User: The target is a PIN domain-containing protein from Betaproteobacteria.

Target sequence: MASALIDASALAALFGRNPIQTQKYDELLALASLEHWALATTWPCVAKACALIAPPGRFALLNWLGKEAIFIFPFEQTALLDFSALMMRHTHPPKDEAGQKGGESEMDLAEASLYRLAVETGVTRIMTLDGLDFARYRLPDGRQFEIL

Starting minibinder: MEELFEKFREYLSSGGSERELKKLLAKAFVYFMKDQVSEEEIKSFVERVIEEFEKEGRKEEVERIRRFFRRRFGV

A model of the two together, with the target as the first chain:
Amino acid sequence: MASALIDASALAALFGRNPIQTQKYDELLALASLEHWALATTWPCVAKACALIAPPGRFALLNWLGKEAIFIFPFEQTALLDFSALMMRHTHPPKDEAGQKGGESEMDLAEASLYRLAVETGVTRIMTLDGLDFARYRLPDGRQFEIL
Amino acid sequence: MEELFEKFREYLSSGGSERELKKLLAKAFVYFMKDQVSEEEIKSFVERVIEEFEKEGRKEEVERIRRFFRRRFGV
């Protein structure tokens, strides 16, 4: 049985205005249904996806998720400590001189939550439009995300 | 898998809440999301858990457990 994670950008694309992106993820979800993939996302990813799309797509996304189309993993409050550490580790710029700050490649909360879920499940297959961002991340065992 | 099953038994003996069951189901989801468990093995596990809950008269929780695994794993 295959498994995959879905990030905020892919959730938004399903209900966004770009028909090519919508078609891609519709086809991936149809395949996942046919082959009984276990699919998951996180609450921070849902929140970010809602911020990325406007009505009516936003309400369609929420209705679809409310019908339990995919599992939204409910991290405990203490997971915020893990997210903070992950974000700090993955936000350092390539070079830090005298406390230089401000690379734009900062891991955000949604990405940290999905990264943590990947660590918990061992699943590295991911539906995302931000493949370049996820390609830079390394799991603790050295694995990279596999972009679908 | 036996360790996960024992957590469901501990839930039953503790008189657990709906919130605690949701947390346990999330833990089960993480366990079964890995590629190493077949659909048949998941189905067998679910029937074992349901049998224990039915013995304790937990009809509403049985329906929740069946729905969870059906929606998430197709079993």

All structures and outcomes here are computed, so the verdicts reflect predicted interfaces and not measured affinities.

The first candidate changes binder Lys22 to Tyr and Met33 to Asn, both in helix 2. How does it fare?

Model: It ranks far higher than the start and becomes the running best. Lys22 has no lasting contact, whereas the tyrosine lies against target Phe71 and Pro74 and hydrogen-bonds to Trp43 and the Ile72 backbone. Asn33 gives up much of methionine's nonpolar contact but still touches target Val123 and hydrogen-bonds to Ser3. Covering a hydrophobic patch with a ring plausibly helps, though neither edit can take the credit alone.

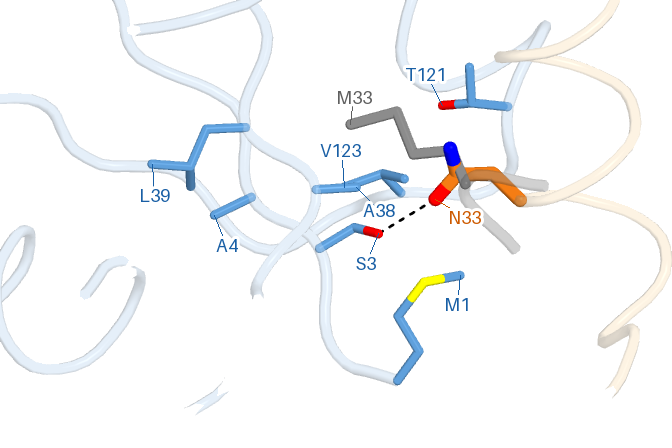
Met33 to Asn near target Ser3 and Val123, with the old side chain gray, the new one orange and target residues blue. Dashes in these pictures mark polar contacts in a single prediction; a bond that most other predictions lack is treated as absent in the text.

User: What about Glu18 to Lys, Asn33 to Met, Arg64 to Gln and Arg72 to Gln?

Model: This set ranks lower and is dropped. In helix 4, Arg72 hydrogen-bonds to the backbone of target Glu68, Ala69 and Ile70, while the shorter glutamine only touches Phe71. Met33 loses the bond to target Ser3. Either loss could matter, and binder positions 18 and 64 make no steady contact before or after.

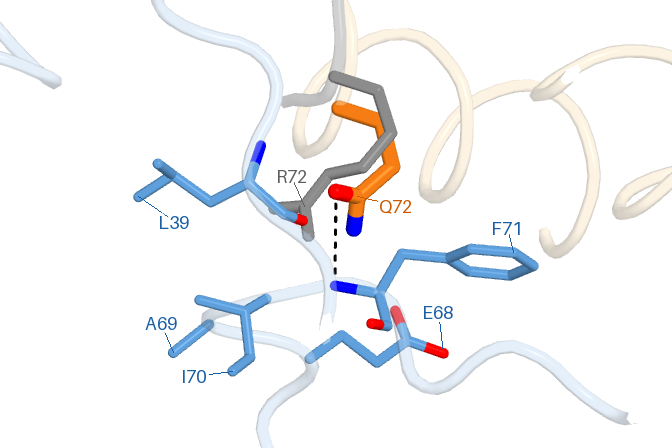
Arg72 to Gln beside target Glu68, Ala69, Ile70 and Phe71.

User: And Phe29 to Ala, Val30 to Ser, Arg71 to Glu and Arg72 to Lys?

Model: They are predicted to be very harmful, leaving no reliable binding pose. Alanine removes a ring that rests on target Ala38, Ala40, Phe71 and Thr121, and serine puts a polar group where Val30 meets target Phe73. Glutamate replaces an arginine paired with target Glu68, probably turning attraction into repulsion. The blame cannot be divided.

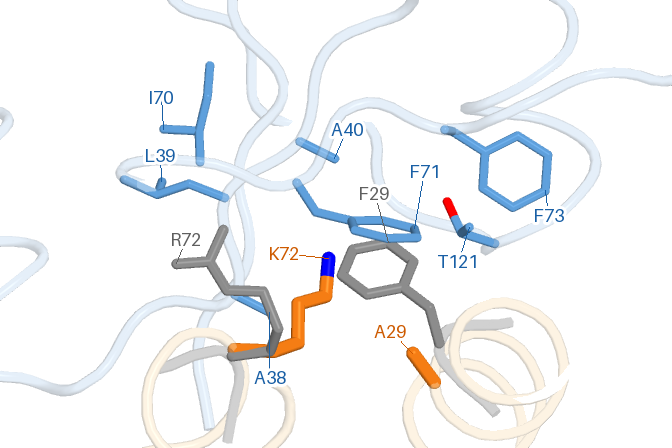
Arg72 to Lys and Phe29 to Ala, overlaid on the earlier pose near target Ala40, Ile70 and Phe71.

User: How do Arg19 to His and Val30 to Leu do?

Model: The pair ranks far lower. Neither residue at binder position 19 holds a steady contact. Leu30 keeps valine's contact with target Phe73 and reaches Glu120, while binder Asn33 loses touch with target Val123. The larger side chain may displace helix 2, but these small shifts do not clearly explain such a drop.

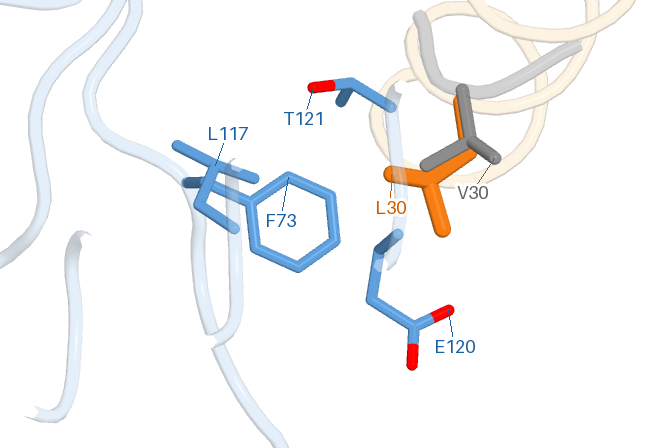
Val30 to Leu near target Phe73 and Glu120.

User: Next come Leu25 to Phe, Arg67 to Met, Arg72 to His and Phe73 to Leu.

Model: Together they are predicted to be harmless, with no gain, so the running best stays. Phe25 leans more fully on target Phe71, and Leu73 preserves the contact with target Met1. His72 lies along target Glu68, Ile70 and Phe71, trading arginine's backbone bonds for a bond to the Phe71 backbone. Met67 loses the salt bridge to target Glu68. Gains and losses may cancel.

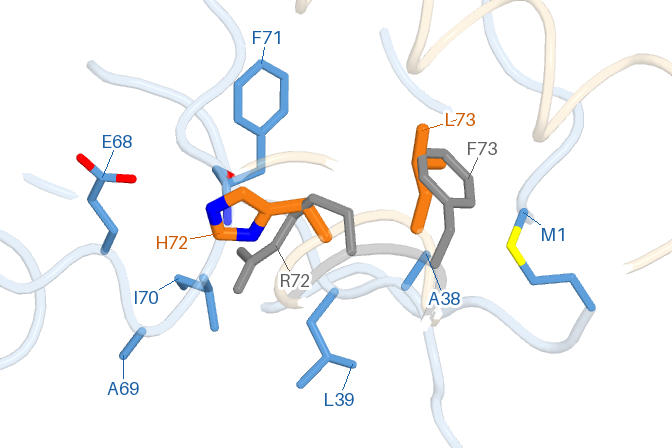
Arg72 to His and Phe73 to Leu near target Met1, Ile70 and Phe71.

User: What does Arg72 to Tyr do alone?

Model: It is predicted to be helpful and joins the running best. Like arginine, tyrosine hydrogen-bonds to the backbone of target Glu68 and Ile70 and touches Ile70 and Phe71. It gives up the bond to Ala69 but adds close contact with Glu68. A broad ring with a polar tip seems to suit this mix of exposed backbone and nonpolar surface.

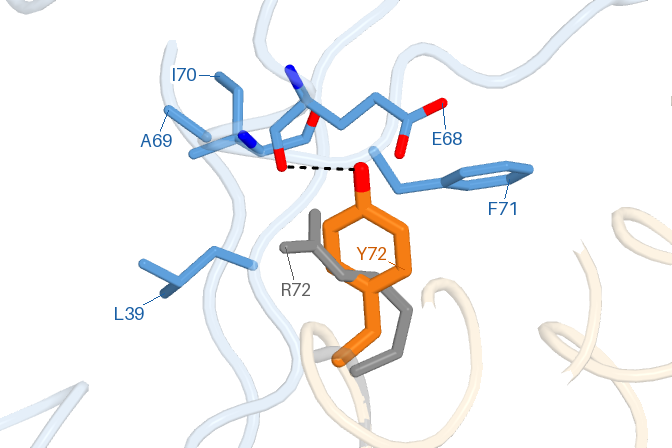
Arg72 to Tyr beside target Glu68, Ile70 and Phe71.

User: Now Tyr22 to Arg, Lys23 to Leu, Arg71 to Lys and Tyr72 to Arg?

Model: This candidate ranks far lower, and no dependable complex emerges. It removes both tyrosine rings that flank target Phe71, and Leu23 cannot keep lysine's salt bridge to target Glu76. Lys71 at least retains a positive charge near target Glu68. This result alone cannot single out a cause.

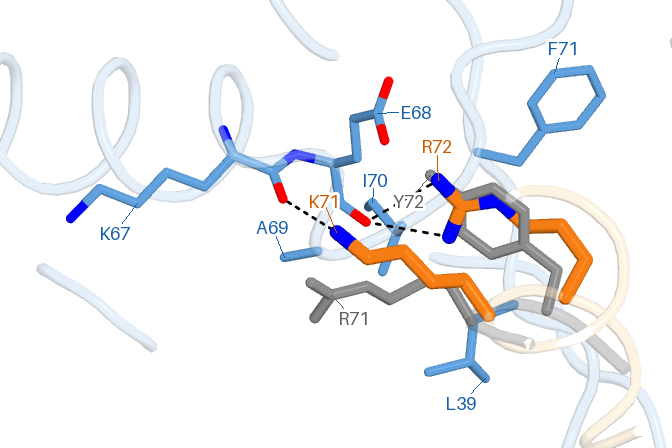
Tyr72 to Arg and Arg71 to Lys near target Lys67, Glu68 and Phe71.

User: What happens with Tyr22 to Ile and Val30 to His?

Model: The edits are predicted to be very harmful, with the binder's placement left uncertain. Isoleucine is hydrophobic but has no ring to cover target Phe71 and Pro74, and no hydroxyl for hydrogen bonding. Histidine brings a bulkier, more polar group to valine's spot against target Phe73. Either could be responsible.

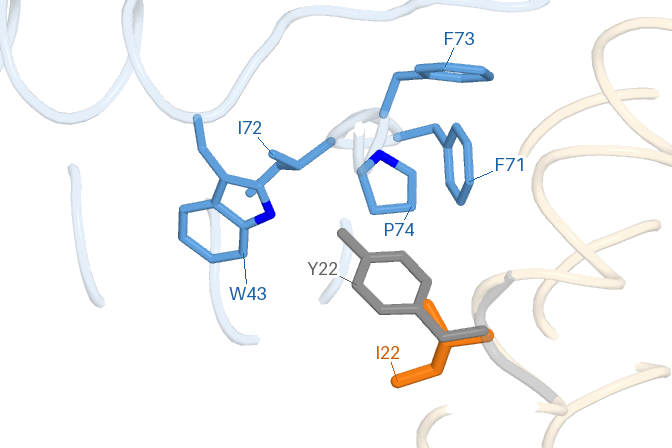
Tyr22 to Ile, overlaid on the earlier pose near target Trp43, Phe71 and Pro74.

User: And Lys34 to Arg with Arg71 to Lys?

Model: The ranking holds about level, and neither is kept. At the end of helix 2, Lys34 only grazes the target, while arginine hydrogen-bonds to the backbone of target Val119 and Glu120. Lys71 keeps the bond to the target's Lys67 backbone but loses the one to Glu68. Extra hydrogen bonds in one place need not bring a net gain.

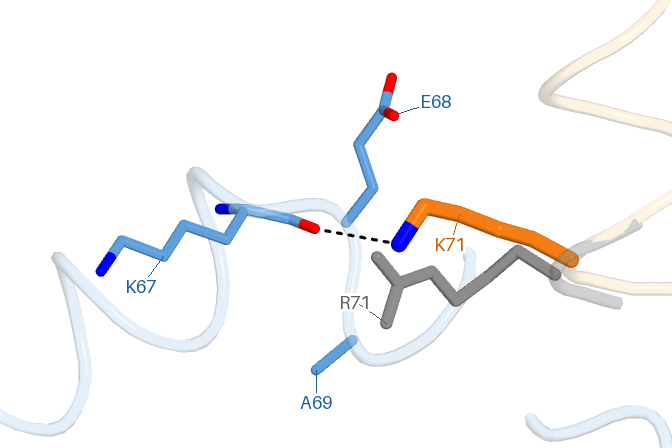
Arg71 to Lys beside target Lys67 and Glu68.

User: What about Arg71 to Lys with Tyr72 to Arg?

Model: These are predicted to be harmless but are not adopted. Lys71 still bonds to the backbone of target Lys67, Arg72 recovers its earlier backbone bonds, and binder Arg64 gains a salt bridge to target Glu68, perhaps offsetting the lost ring. Since this pair is tolerated, the earlier failure that includes it points toward Tyr22 to Arg or Lys23 to Leu.

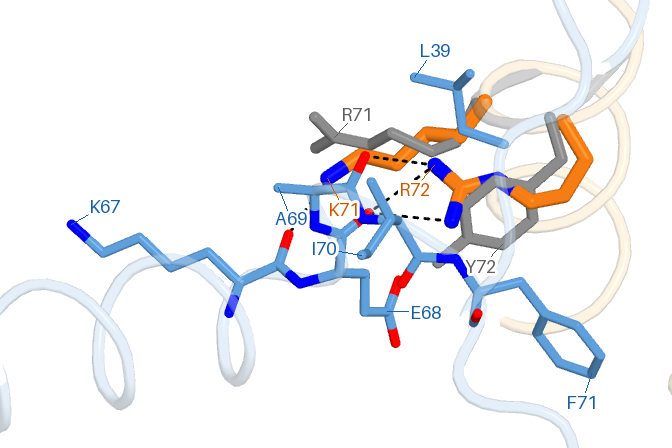
Tyr72 to Arg and Arg71 to Lys beside target Lys67, Glu68, Ala69 and Ile70.

User: How about Lys23 to Arg, Val30 to Ile, Phe32 to His and Tyr72 to His?

Model: They rank far lower, without a credible docked arrangement. Arg23 keeps the charge facing target Glu76, and His72 has already appeared in a tolerated candidate. Suspicion therefore leans toward the extra bulk of Ile30 against target Phe73, or the replacement of Phe32, although that ring only brushes target Met1.

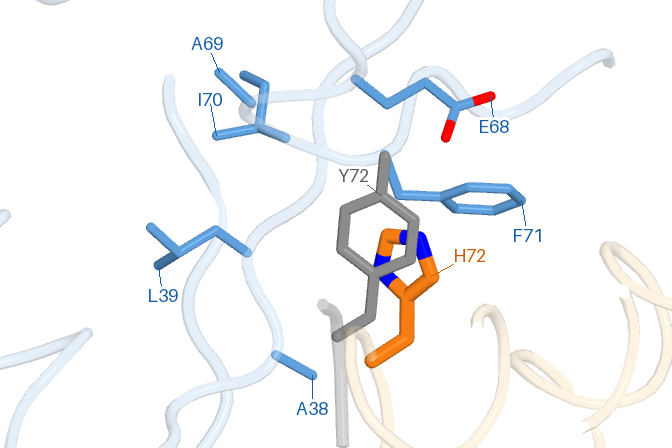
Tyr72 to His near target Glu68, Ile70 and Phe71.

User: Next are Tyr22 to Ile, Lys34 to His, Arg67 to Lys and Phe73 to Ser.

Model: The combination is predicted to be very harmful, and the model cannot place the binder with confidence. Tyr22's ring and hydrogen bonds go again, and serine removes the binder's hydrophobic cover over target Met1 and Ala38. Lys67 could in principle still pair with target Glu68, and Lys34 has little contact to lose, so the missing rings are likelier causes.

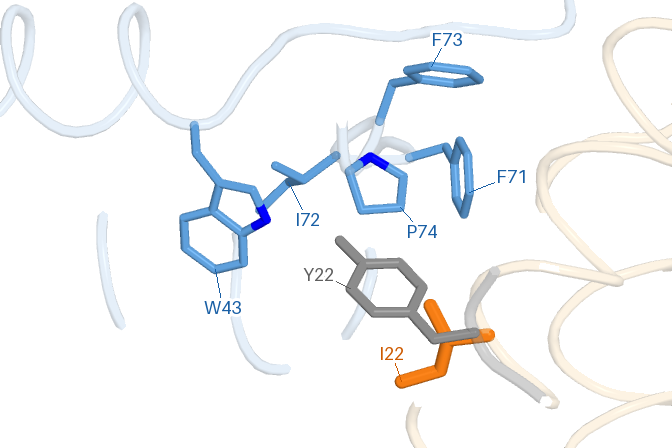
Tyr22 to Ile, overlaid on the earlier pose beside target Trp43, Ile72 and Pro74.

User: What does Glu39 to Arg do, in helix 3?

Model: It ranks about the same and is not kept. The glutamate has no stable contact in the running best, and arginine only skims target Met1, Glu35 and His36. Such a peripheral position probably explains why reversing the charge matters so little.

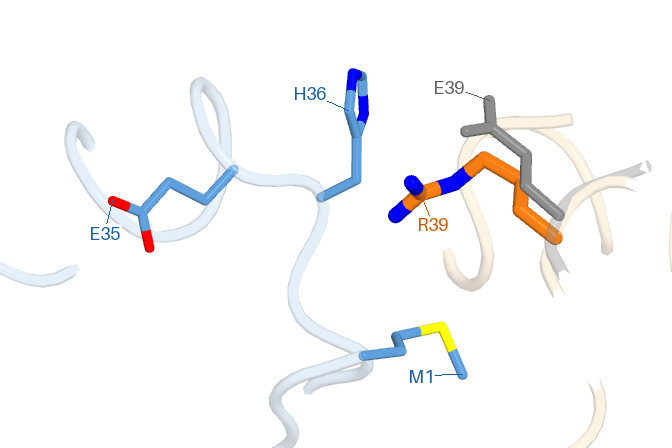
Glu39 to Arg near target Met1, Glu35 and His36.

User: And Ala26 to Ile, Arg67 to His, Arg71 to Gly and Phe73 to Tyr?

Model: That candidate ranks far lower and yields no trustworthy pose. Ala26 sits close against target Phe71, Phe73 and Pro74, where isoleucine may not fit. Both arginines touching target Glu68 disappear, glycine may loosen helix 4, and Tyr73 adds a hydroxyl near target Met1 and Ala38. Any of these could contribute.

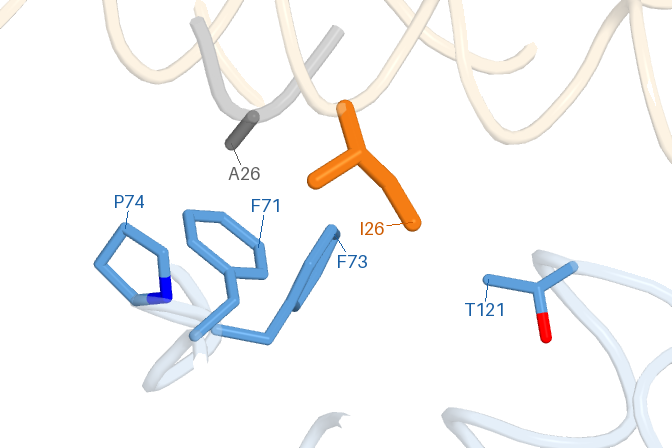
Ala26 to Ile facing target Phe71, Phe73 and Pro74.

User: What about Ile50 to Val?

Model: It is predicted to be harmless, and the running best is unchanged. This helix 3 position has no persistent target contact with either side chain, and the binder apparently tolerates a slightly smaller one.

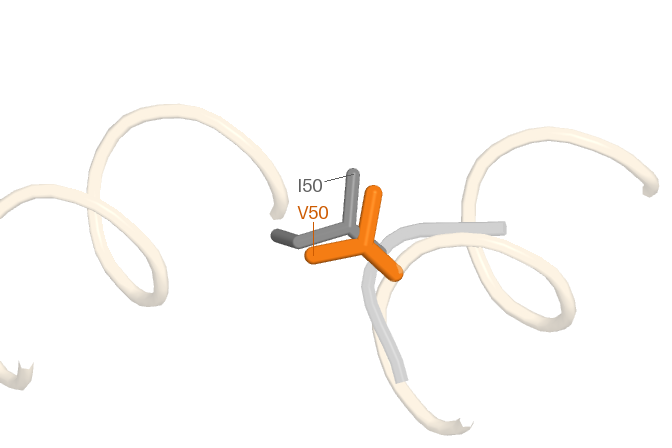
Ile50 to Val, with no target residue near enough to show.

User: How do Phe68 to Met and Tyr72 to Arg fare?

Model: They rank far lower, with no convincing bound structure. The binder's Phe68 and Tyr72 both rest on target Phe71, so both rings leave it together. Arg72 is tolerated in other candidates, which implicates Met68 or the combination, but the contacts cannot say which.

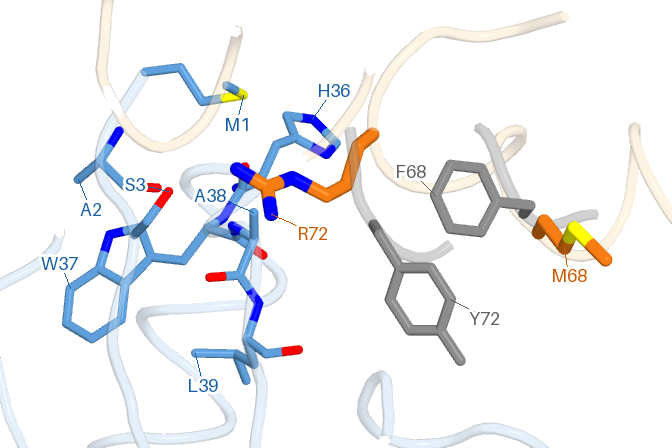
Tyr72 to Arg and Phe68 to Met, overlaid on the earlier pose with target Met1, Ala38 and Leu39.

User: And Phe32 to Tyr with Arg67 to Lys?

Model: Both look conservative, yet together they are predicted to be very harmful, and the pose becomes unreliable. Phe32 only brushes target Met1. Arg67 forms a salt bridge with target Glu68, but an earlier candidate tolerates methionine there. The contacts do not account for this result.

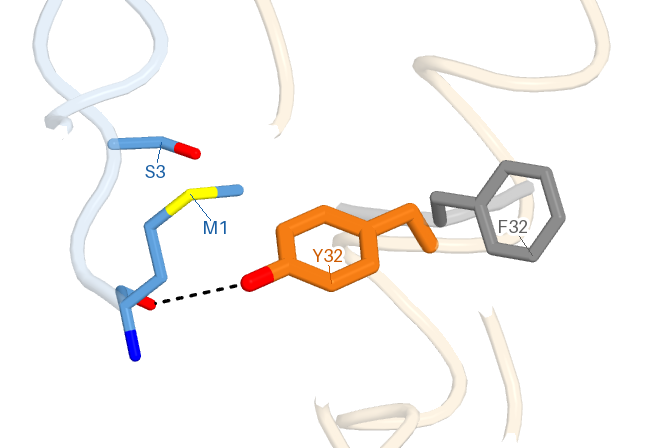
Phe32 to Tyr near target Met1 and Ser3.

User: What about Glu18 to Asp, Gln36 to Asn, Glu39 to Arg and Phe68 to Val?

Model: This candidate ranks higher and becomes the running best. Val68 touches target Glu68 instead of Phe71, so a ring is not essential here. Arg39 now rests on target His36 and hydrogen-bonds to it, Asn36 in the binder's loop grazes target Met1, and Asp18 stays out of contact.

The interface also shifts. Binder Tyr22 leaves target Trp43, Ile72 and Pro74 and hydrogen-bonds to Glu68, while binder Leu25 settles on target Phe71 and binder Phe29 reaches target Met1. Arg39 alone makes no difference, so the gain may come from this rearrangement, with no single edit shown to cause it.

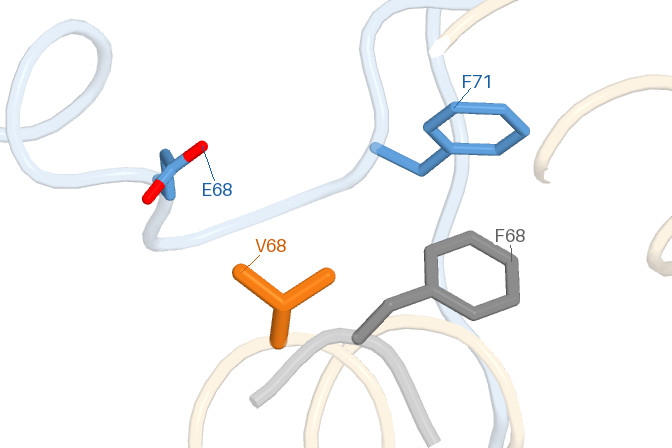
Phe68 to Val beside target Glu68 and Phe71.

User: And Ala26 to Leu with Phe29 to Val?

Model: The pair is predicted to be very harmful, with no well-defined complex, and is discarded. Leucine probably crowds the spot where Ala26 meets target Phe73 and Pro74. Valine is too short to match Phe29's reach across target Met1, Ala40, Phe71, Phe73 and Thr121. The two effects cannot be separated.

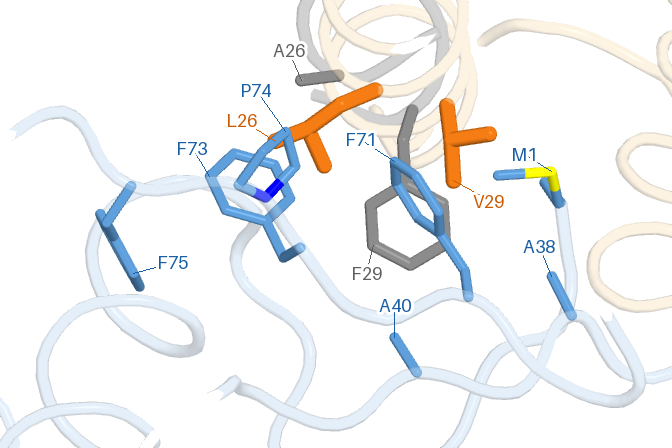
Phe29 to Val and Ala26 to Leu, overlaid on the earlier pose near target Ala40, Phe71, Phe73 and Pro74.

User: Which design is best overall?

Model: It is the one carrying Asp18, Tyr22, Asn33, Asn36, Arg39, Val68 and Tyr72. It ranks far higher than the start, and its interface is confidently predicted.

Its sequence: MEELFEKFREYLSSGGSDRELYKLLAKAFVYFNKDNVSREEIKSFVERVIEEFEKEGRKEEVERIRRVFRRYFGV

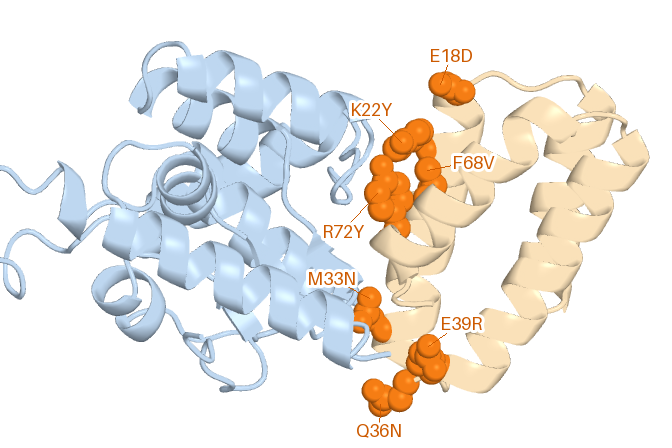
The final complex, with the target pale blue, the binder pale orange and side chains that differ from the start as orange spheres.

User: What does this target want from a binder?

Model: The predictions favor a close-fitting hydrophobic face on helix 2, covering target Ala40, Phe71, Phe73 and Pro74. That means aromatic Tyr22 and Phe29, Leu25 or a similar nonpolar residue, and small Ala26 and Val30. Polar Asn33 suits the edge beside target Ser3.

On helix 4, they favor Tyr72 against target Ile70 and Phe71, the only improvement isolated to one edit, with positive side chains at binder positions 64, 67 and 71 around target Glu68. Nonpolar binder Phe32, Ile42 and Phe73 gather at target Met1, and binder Arg39 meets target His36.

They disfavor enlarging Ala26, shrinking Phe29, or replacing Tyr22, Val30 or Phe32. Every candidate that does so ranks far lower, although each carries other edits too, so these warnings are inferences.